The starting design was an antibody Fv modelled against the flagellar protein FliT from Desulfitobacteriaceae, with its loops lying across two helical stretches of the target. All structures and binding outcomes described here came from structure prediction, not from experiment.

Target: MGEKTAQALWQEYHFLTKEMLKFLTKQDMELFYNLMNQREHLQRLIERAPDDGFKVSPAGRNLLREIRQDSQAIIEAMQIRMGSSKRQHQVSKAYGAASTTAVSQMNLKR

Starting design: VH: EVQLVQSGAEVKKPGESLKISCKGSGYGTGIYWVAWVRQMPGKGLEWMGMIYPEDGDTRYSPSFQGQVTISADKSITTAYLQWSSLKASDTAMYYCARQLGIGLPYFGYWGQGTLVTVSS VL: DIVMTQTPLSSPVTLGQPASISCRSSQSLLHSDGNNYLSWLQQRPGQPPRLLIYKASNRASGVPDRFSGSGAGTDFTLKISRVEAEDVGVYYCMQTLQTPYTFGGGTKVEIK

The two are predicted to dock like this:
Amino acid sequence: MGEKTAQALWQEYHFLTKEMLKFLTKQDMELFYNLMNQREHLQRLIERAPDDGFKVSPAGRNLLREIRQDSQAIIEAMQIRMGSSKRQHQVSKAYGAASTTAVSQMNLKR
Amino acid sequence: EVQLVQSGAEVKKPGESLKISCKGSGYGTGIYWVAWVRQMPGKGLEWMGMIYPEDGDTRYSPSFQGQVTISADKSITTAYLQWSSLKASDTAMYYCARQLGIGLPYFGYWGQGTLVTVSS
Amino acid sequence: DIVMTQTPLSSPVTLGQPASISCRSSQSLLHSDGNNYLSWLQQRPGQPPRLLIYKASNRASGVPDRFSGSGAGTDFTLKISRVEAEDVGVYYCMQTLQTPYTFGGGTKVEIK
């Protein structure tokens, strides 16, 4: 028996995504990157969690849609914020890859 | 389009309380810092503090800590600046300003200003 | 607190000639994310401030290309390539790297 269901893990992932967006807006970048690391950890747990049917439920589909929307807003804000430097490109690419991985899990049947 | 509309000019006596407002249209979710900026007659700009209306997180300049209260009502997208006891030295123009965008802590939208006059 | 120092205090300029305004900060405004957290604001007589430049060099929407910002770290410059009558006013630099946020003392641009 696992400690958390896939539903619970996705709900935490959603919360962390909202917190990332908030602290990016607040310019608390230390906390933003800390939250990003926590969200990456949750992603690994979600990958291992048994399928409980949450992702195909109406609530699950709605929550995953919100995660995708908020993750895209974070990516776009990071791109605008960073300018066109090599550092900006690398941060956007690394964050984009993490976001893409989460989106891929939301569309798992592919 | 983002607009910040401030409450009208105020004429007050020392010792009176006052609360002025800054209402945003186009705020959407209320997920942006709103700052208050003072400009004394003939002087430059001073950042008084700011609030994140979504969670009430409030940051004050040390020069204004304990002198004013910054608050917000996110349900009506309005920020407030408040004095419990006005002084003649509070006579100034007061602006609200909102950050330009997510991850952009540059104040891109400004209210029209509220002139506060405190005299006996 | 980060102290912002502007020079000159006043800049009388002949119409059509360039103007240059300096802003220096007591600490670097370069964040580890590669951005300089420096803005330039314009305040025309009787009007609220208006954002001209953010991230030291990015023009805000609707700002004419005769305005340009440059610099990094502690030393920043706003240039107006050809001053027009509508450019009269006071210009402020502002840092938003850390609270309390602070402004320069302002530079008055006027037509001589």

Numbering is sequential along each chain. Binder residues carry H: (heavy) or L: (light), and target residues have no prefix.

On the first stretch, H:W33 lay against K26 and H:Y52 against K22, T25 and K26, while acidic CDR-H2 residues paired with both lysines. In CDR-H3, H:I102 spanned L21, L24, T25 and A77, and H:L104 touched I80. The light chain met the second stretch, where L:D33 formed a salt bridge with R81.

Step 1 made the replacements H:I102V and L:N35W, and the result was expected to be a stronger binder. The shorter valine kept L21, L24 and A77 but left T25. In CDR-L1, tryptophan traded a hydrogen bond to the R81 backbone for packing against I80 and R81. Added nonpolar contact may have outweighed the hydrogen bonds lost here and elsewhere. This variant became the parent, the design on which further replacements were made.

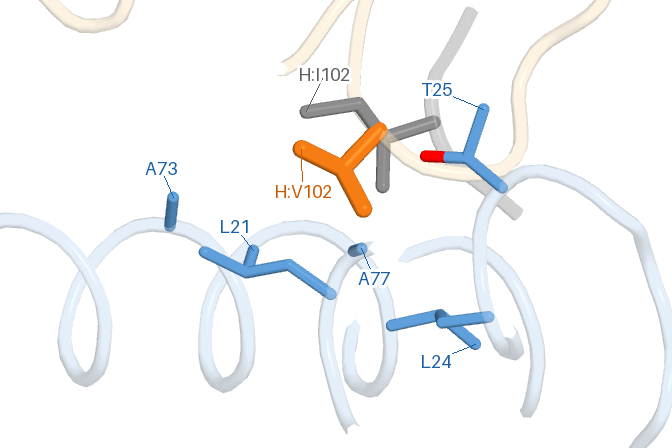
H:I102V beside L21, L24, T25 and A77, with the old side chain gray, the new one orange and target residues blue. Only one of the repeated predictions is pictured each time, with dashes for its possible hydrogen bonds; the discussion ignores those that don't recur across predictions.

Step 2 combined H:G103D, H:L104I and L:K55I, giving what was expected to be a much weaker binder. In the parent, the H:G103 backbone hydrogen-bonded to T25, H:L104 rested on I80, and L:K55 in CDR-L2 grazed I80. The variant could not be placed reliably, possibly because aspartate crowded a spot where the loop backbone ran close to the target.

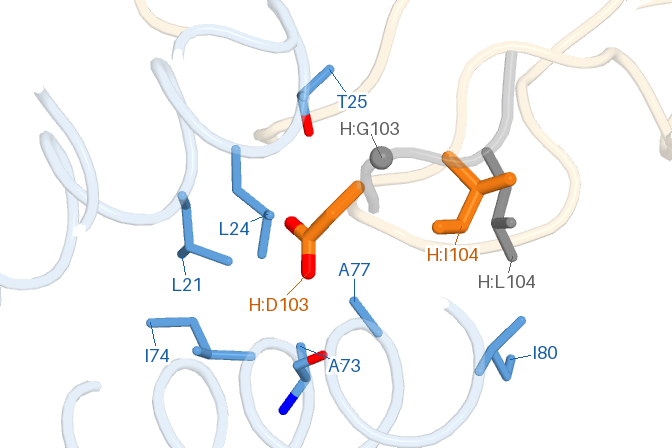
H:G103D and H:L104I overlaid on the parent's pose, near T25, A77 and I80.

With H:Y52Q, H:V102Y and H:G103T, step 3 was expected to bind far more weakly. It removed the ring lying over K22, T25 and K26 and enlarged two neighbouring CDR-H3 residues. No dependable pose emerged, but tyrosine may have been too large for the valine's place by L21 and L24.

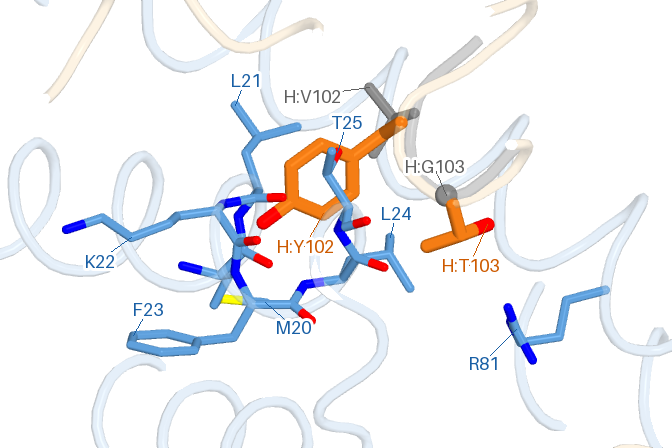
H:G103T and H:V102Y superimposed on the parent's pose, near L21, L24 and T25.

Step 4 paired L:D33N with L:W35N, and a much weaker binder was expected. The first replacement removed the charge that paired with R81, and the second removed the ring covering I80 and R81. The new placement was uncertain, perhaps because both holds on the arginine changed at once.

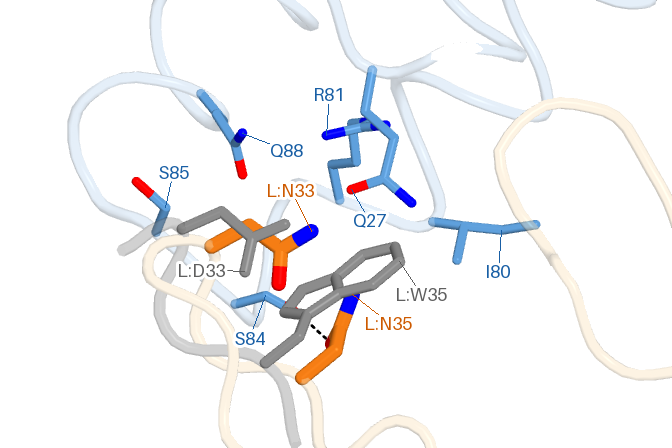
L:D33N and L:W35N near Q27, I80 and R81.

Step 5 introduced H:I31Y, H:Q99E and L:W35N, and was expected to be a much stronger binder. In CDR-H1, tyrosine kept the contact with L21 and extended to K18, while nearby H:Y27 gained K18, E66 and D70. Glutamate in CDR-H3 hydrogen-bonded to T25, which glutamine had only brushed. L:N35 recovered its bond to the R81 backbone, so the tryptophan was dispensable here, casting suspicion on L:D33N in step 4. All three replacements passed into the new parent.

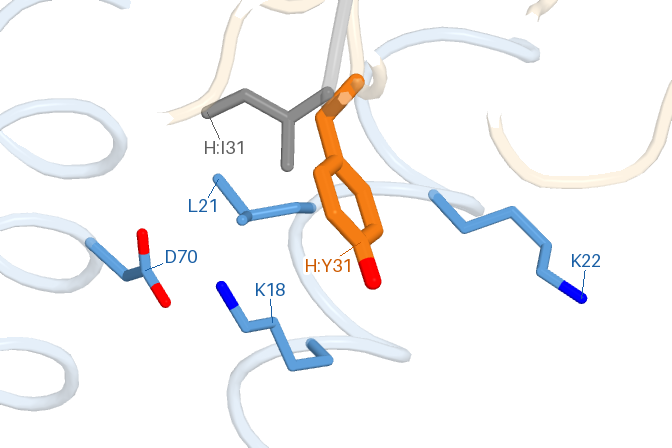
H:I31Y beside K18, L21, K22 and D70.

H:G103R, H:L104G and L:Y37H, in step 6, gave a variant expected to be a far weaker binder. The parent's H:G103 backbone bonded to T25, Q27 and R81, H:L104 covered A77, I80 and R81, and L:Y37 made only light contact. The variant had no trustworthy pose. Adding bulk at the close approach while stripping it next door probably spoiled the loop's fit.

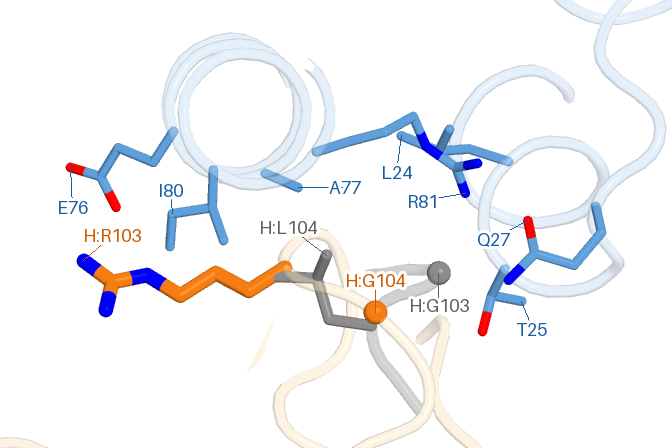
H:G103R and H:L104G overlaid on the parent's pose, near T25, Q27, I80 and R81.

Step 7 tried H:Y27N and H:Y52T, and binding was expected to be much weaker. H:Y27 had hydrogen-bonded to K18 and D70 and lain along E66 and Q69, while H:Y52 covered K22, T25 and K26. The short substitutes may have lacked that reach, though their contacts could not be established.

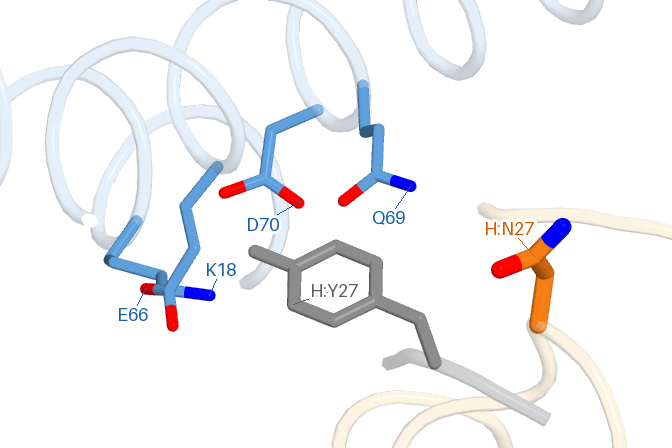
H:Y27N superimposed on the parent's pose, near K18, E66, Q69 and D70.

A weaker binder was expected from step 8's pair only after comparison with the parent: the replacements were H:Y31I and H:V34I. Isoleucine at H:31 retained L21 but lost K18, and neither residue at H:34 touched the target steadily. H:E54 gained a salt bridge to K18 as H:D55 lost its own to K26. This suggested that the tyrosine's reach was useful, although an indirect effect of H:V34I remained possible.

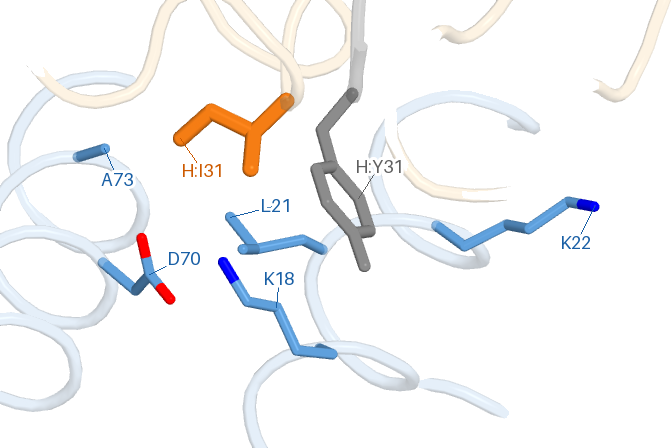
H:Y31I beside K18, L21 and K22.

Step 9, H:Y32G with H:E99Y, was expected to be a much weaker binder. H:Y32 had only skimmed A73, whereas H:E99 had hydrogen-bonded to T25. The variant's position was unresolved. A bulky ring may have suited the T25 hydroxyl less than a carboxylate did, or glycine may have loosened CDR-H1.

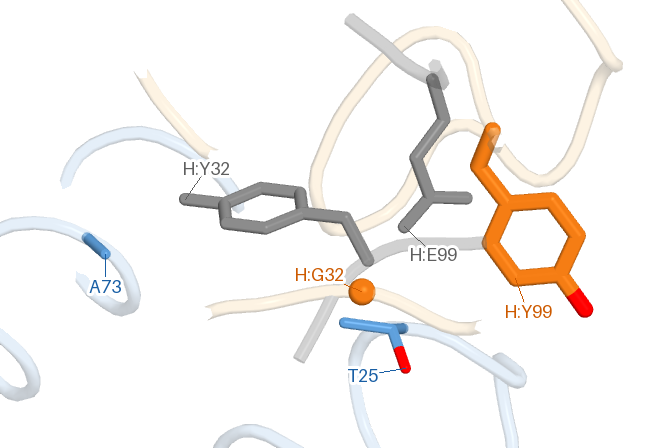
H:E99Y and H:Y32G near T25 and A73.

Step 10 brought together H:D55Q, H:L104E and L:Y37S, with far weaker binding expected. Neutral glutamine could not keep the salt bridges to K22 and K26, glutamate put a charge where leucine had met A77, I80 and R81, and serine removed a ring near Q27. Without a reliable pose, these effects could not be separated.

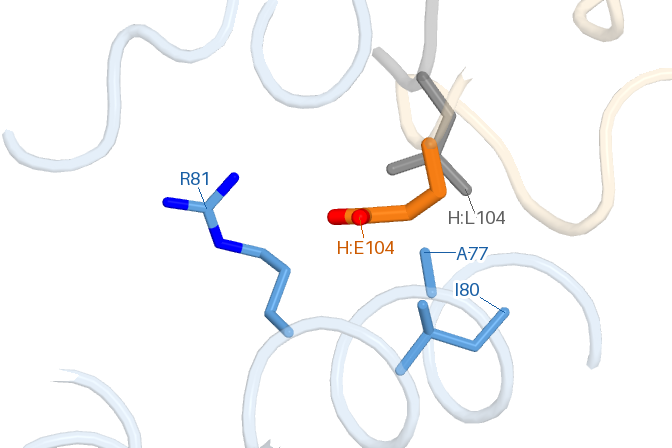
H:L104E beside A77, I80 and R81.

After H:Y27H and H:Y52W in step 11, the design was expected to be a much weaker binder. Both positions stayed aromatic, yet no convincing placement was found. Histidine may have fallen short of K18 and D70, or tryptophan may have fitted poorly against K22, T25 and K26.

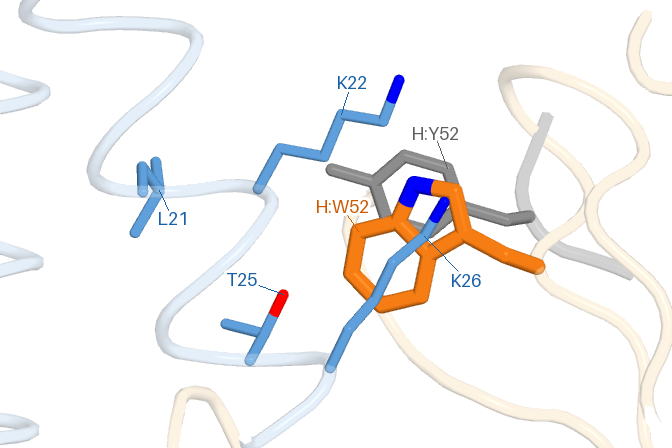
H:Y52W beside L21, K22, T25 and K26.

Step 12 made H:V102Y and H:G103V, and a far weaker binder was expected. The parent's valine sat against L21, L24 and T25, with the glycine backbone bonded to T25, Q27 and R81. New contacts were uncertain, but the overlap with step 3 suggested little spare room at this part of CDR-H3.

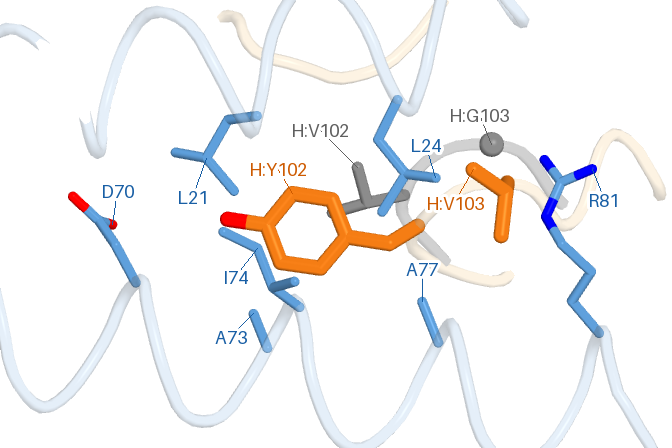
H:V102Y and H:G103V overlaid on the parent's pose, near L21, L24, A77 and R81.

In step 13, H:Y52Q and H:V102H were expected to make the binder much weaker. The ring over K22, T25 and K26 was gone, and a larger, more polar histidine replaced the valine facing L21 and L24. Either change might explain why the variant could not be confidently positioned even with H:G103 intact.

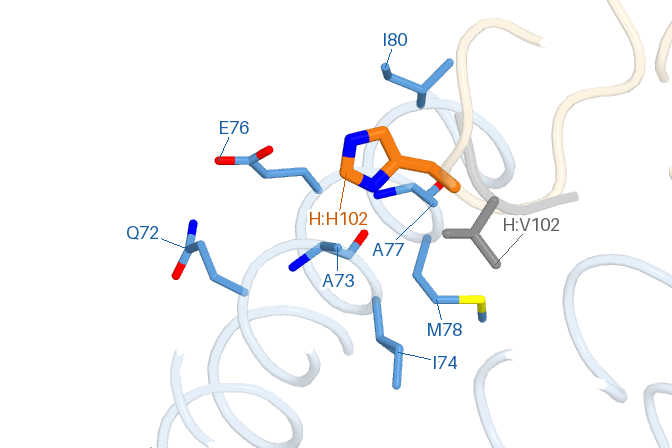
H:V102H superimposed on the parent's pose, near A73, A77 and I80.

Step 14 combined H:G28N, H:Y52N and H:L104E into what was expected to be a stronger binder. H:N28 reached Q69, where glycine had made no lasting contact, and H:N52 exchanged broad packing for a hydrogen bond to T25. H:E104 kept leucine's contacts with A77, I80 and R81 and added a salt bridge to R81. Elsewhere, H:Y32 bonded to E76, while H:Y27 let go of K18, E66 and Q69. H:L104E had also appeared in step 10, so the accompanying replacements evidently mattered. This variant became the parent.

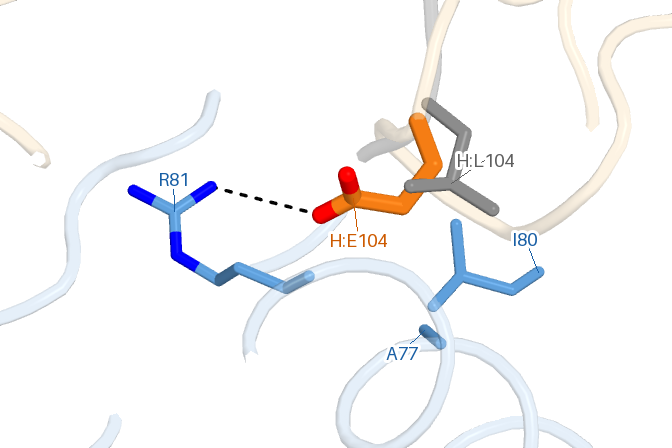
H:L104E with A77, I80 and R81 around it.

Step 15 applied H:G101H, H:G103S and H:E104F, and the variant was expected to be a much weaker binder. Phenylalanine could not form the R81 salt bridge, and side chains were added to two glycines, one close to E76 and I80 and the other bonded to Q27. Crowding was plausible, though the pose was too uncertain to show it.

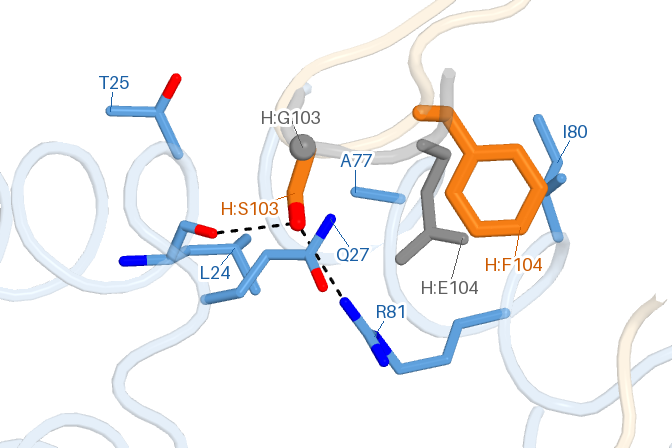
H:G103S and H:E104F near T25, Q27, I80 and R81.

For H:Y31Q, H:N52L and H:G103V in step 16, the expectation was a far weaker binder. These positions had held L21, K22, T25 and Q27, but the Fv now sat differently. H:V103 lay against R61, N62 and R65, while H:Q31 and H:L52 merely grazed R68 and the target's K55. The replacements appeared to have disrupted the fit around T25.

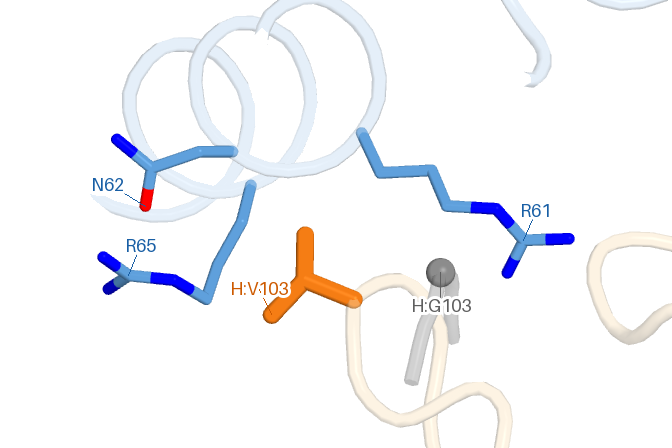
H:G103V near R61, N62 and R65, with the parent overlaid on the variant's pose.

The best design overall came from step 14. It had a confidently predicted interface and was expected to be a much stronger binder than the start. It carried H:G28N, H:I31Y, H:Y52N, H:Q99E, H:I102V and H:L104E, with the light chain back at its original sequence.

Final design: VH: EVQLVQSGAEVKKPGESLKISCKGSGYNTGYYWVAWVRQMPGKGLEWMGMINPEDGDTRYSPSFQGQVTISADKSITTAYLQWSSLKASDTAMYYCARELGVGEPYFGYWGQGTLVTVSS VL: DIVMTQTPLSSPVTLGQPASISCRSSQSLLHSDGNNYLSWLQQRPGQPPRLLIYKASNRASGVPDRFSGSGAGTDFTLKISRVEAEDVGVYYCMQTLQTPYTFGGGTKVEIK

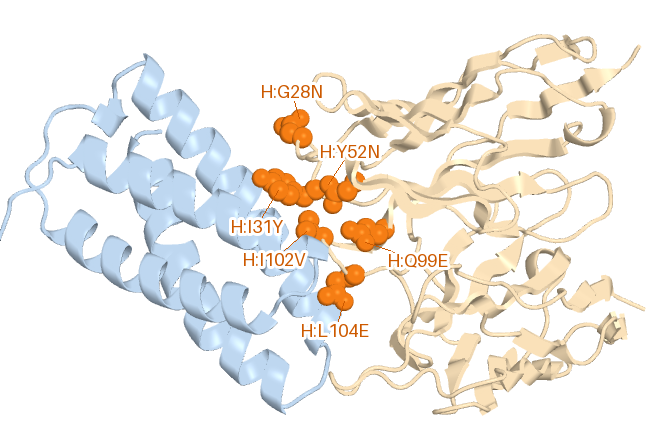
The final complex, with the target pale blue, the binder pale orange and side chains that differ from the start as orange spheres.

The predictions favored a compact aliphatic residue at H:102 against L21 and L24, followed by glycine at H:103 with its backbone bonded to Q27. They favored tyrosine at H:31 over L21 and K22, and hydrogen-bond partners for T25, supplied by H:W33 and H:N52. Acidic side chains met the target's positive charges, H:D55 and H:D57 at K26 and H:E104 and L:D33 at R81. H:L100, H:Y106 and L:Y54 covered I80, while L:N35 and L:K55 bonded to the target backbone there.

The predictions disfavored combinations that put a ring at H:102, added any tested side chain at H:103, or removed an acid facing K26 or R81. No replacement was tried alone, so these preferences were inferred from grouped changes.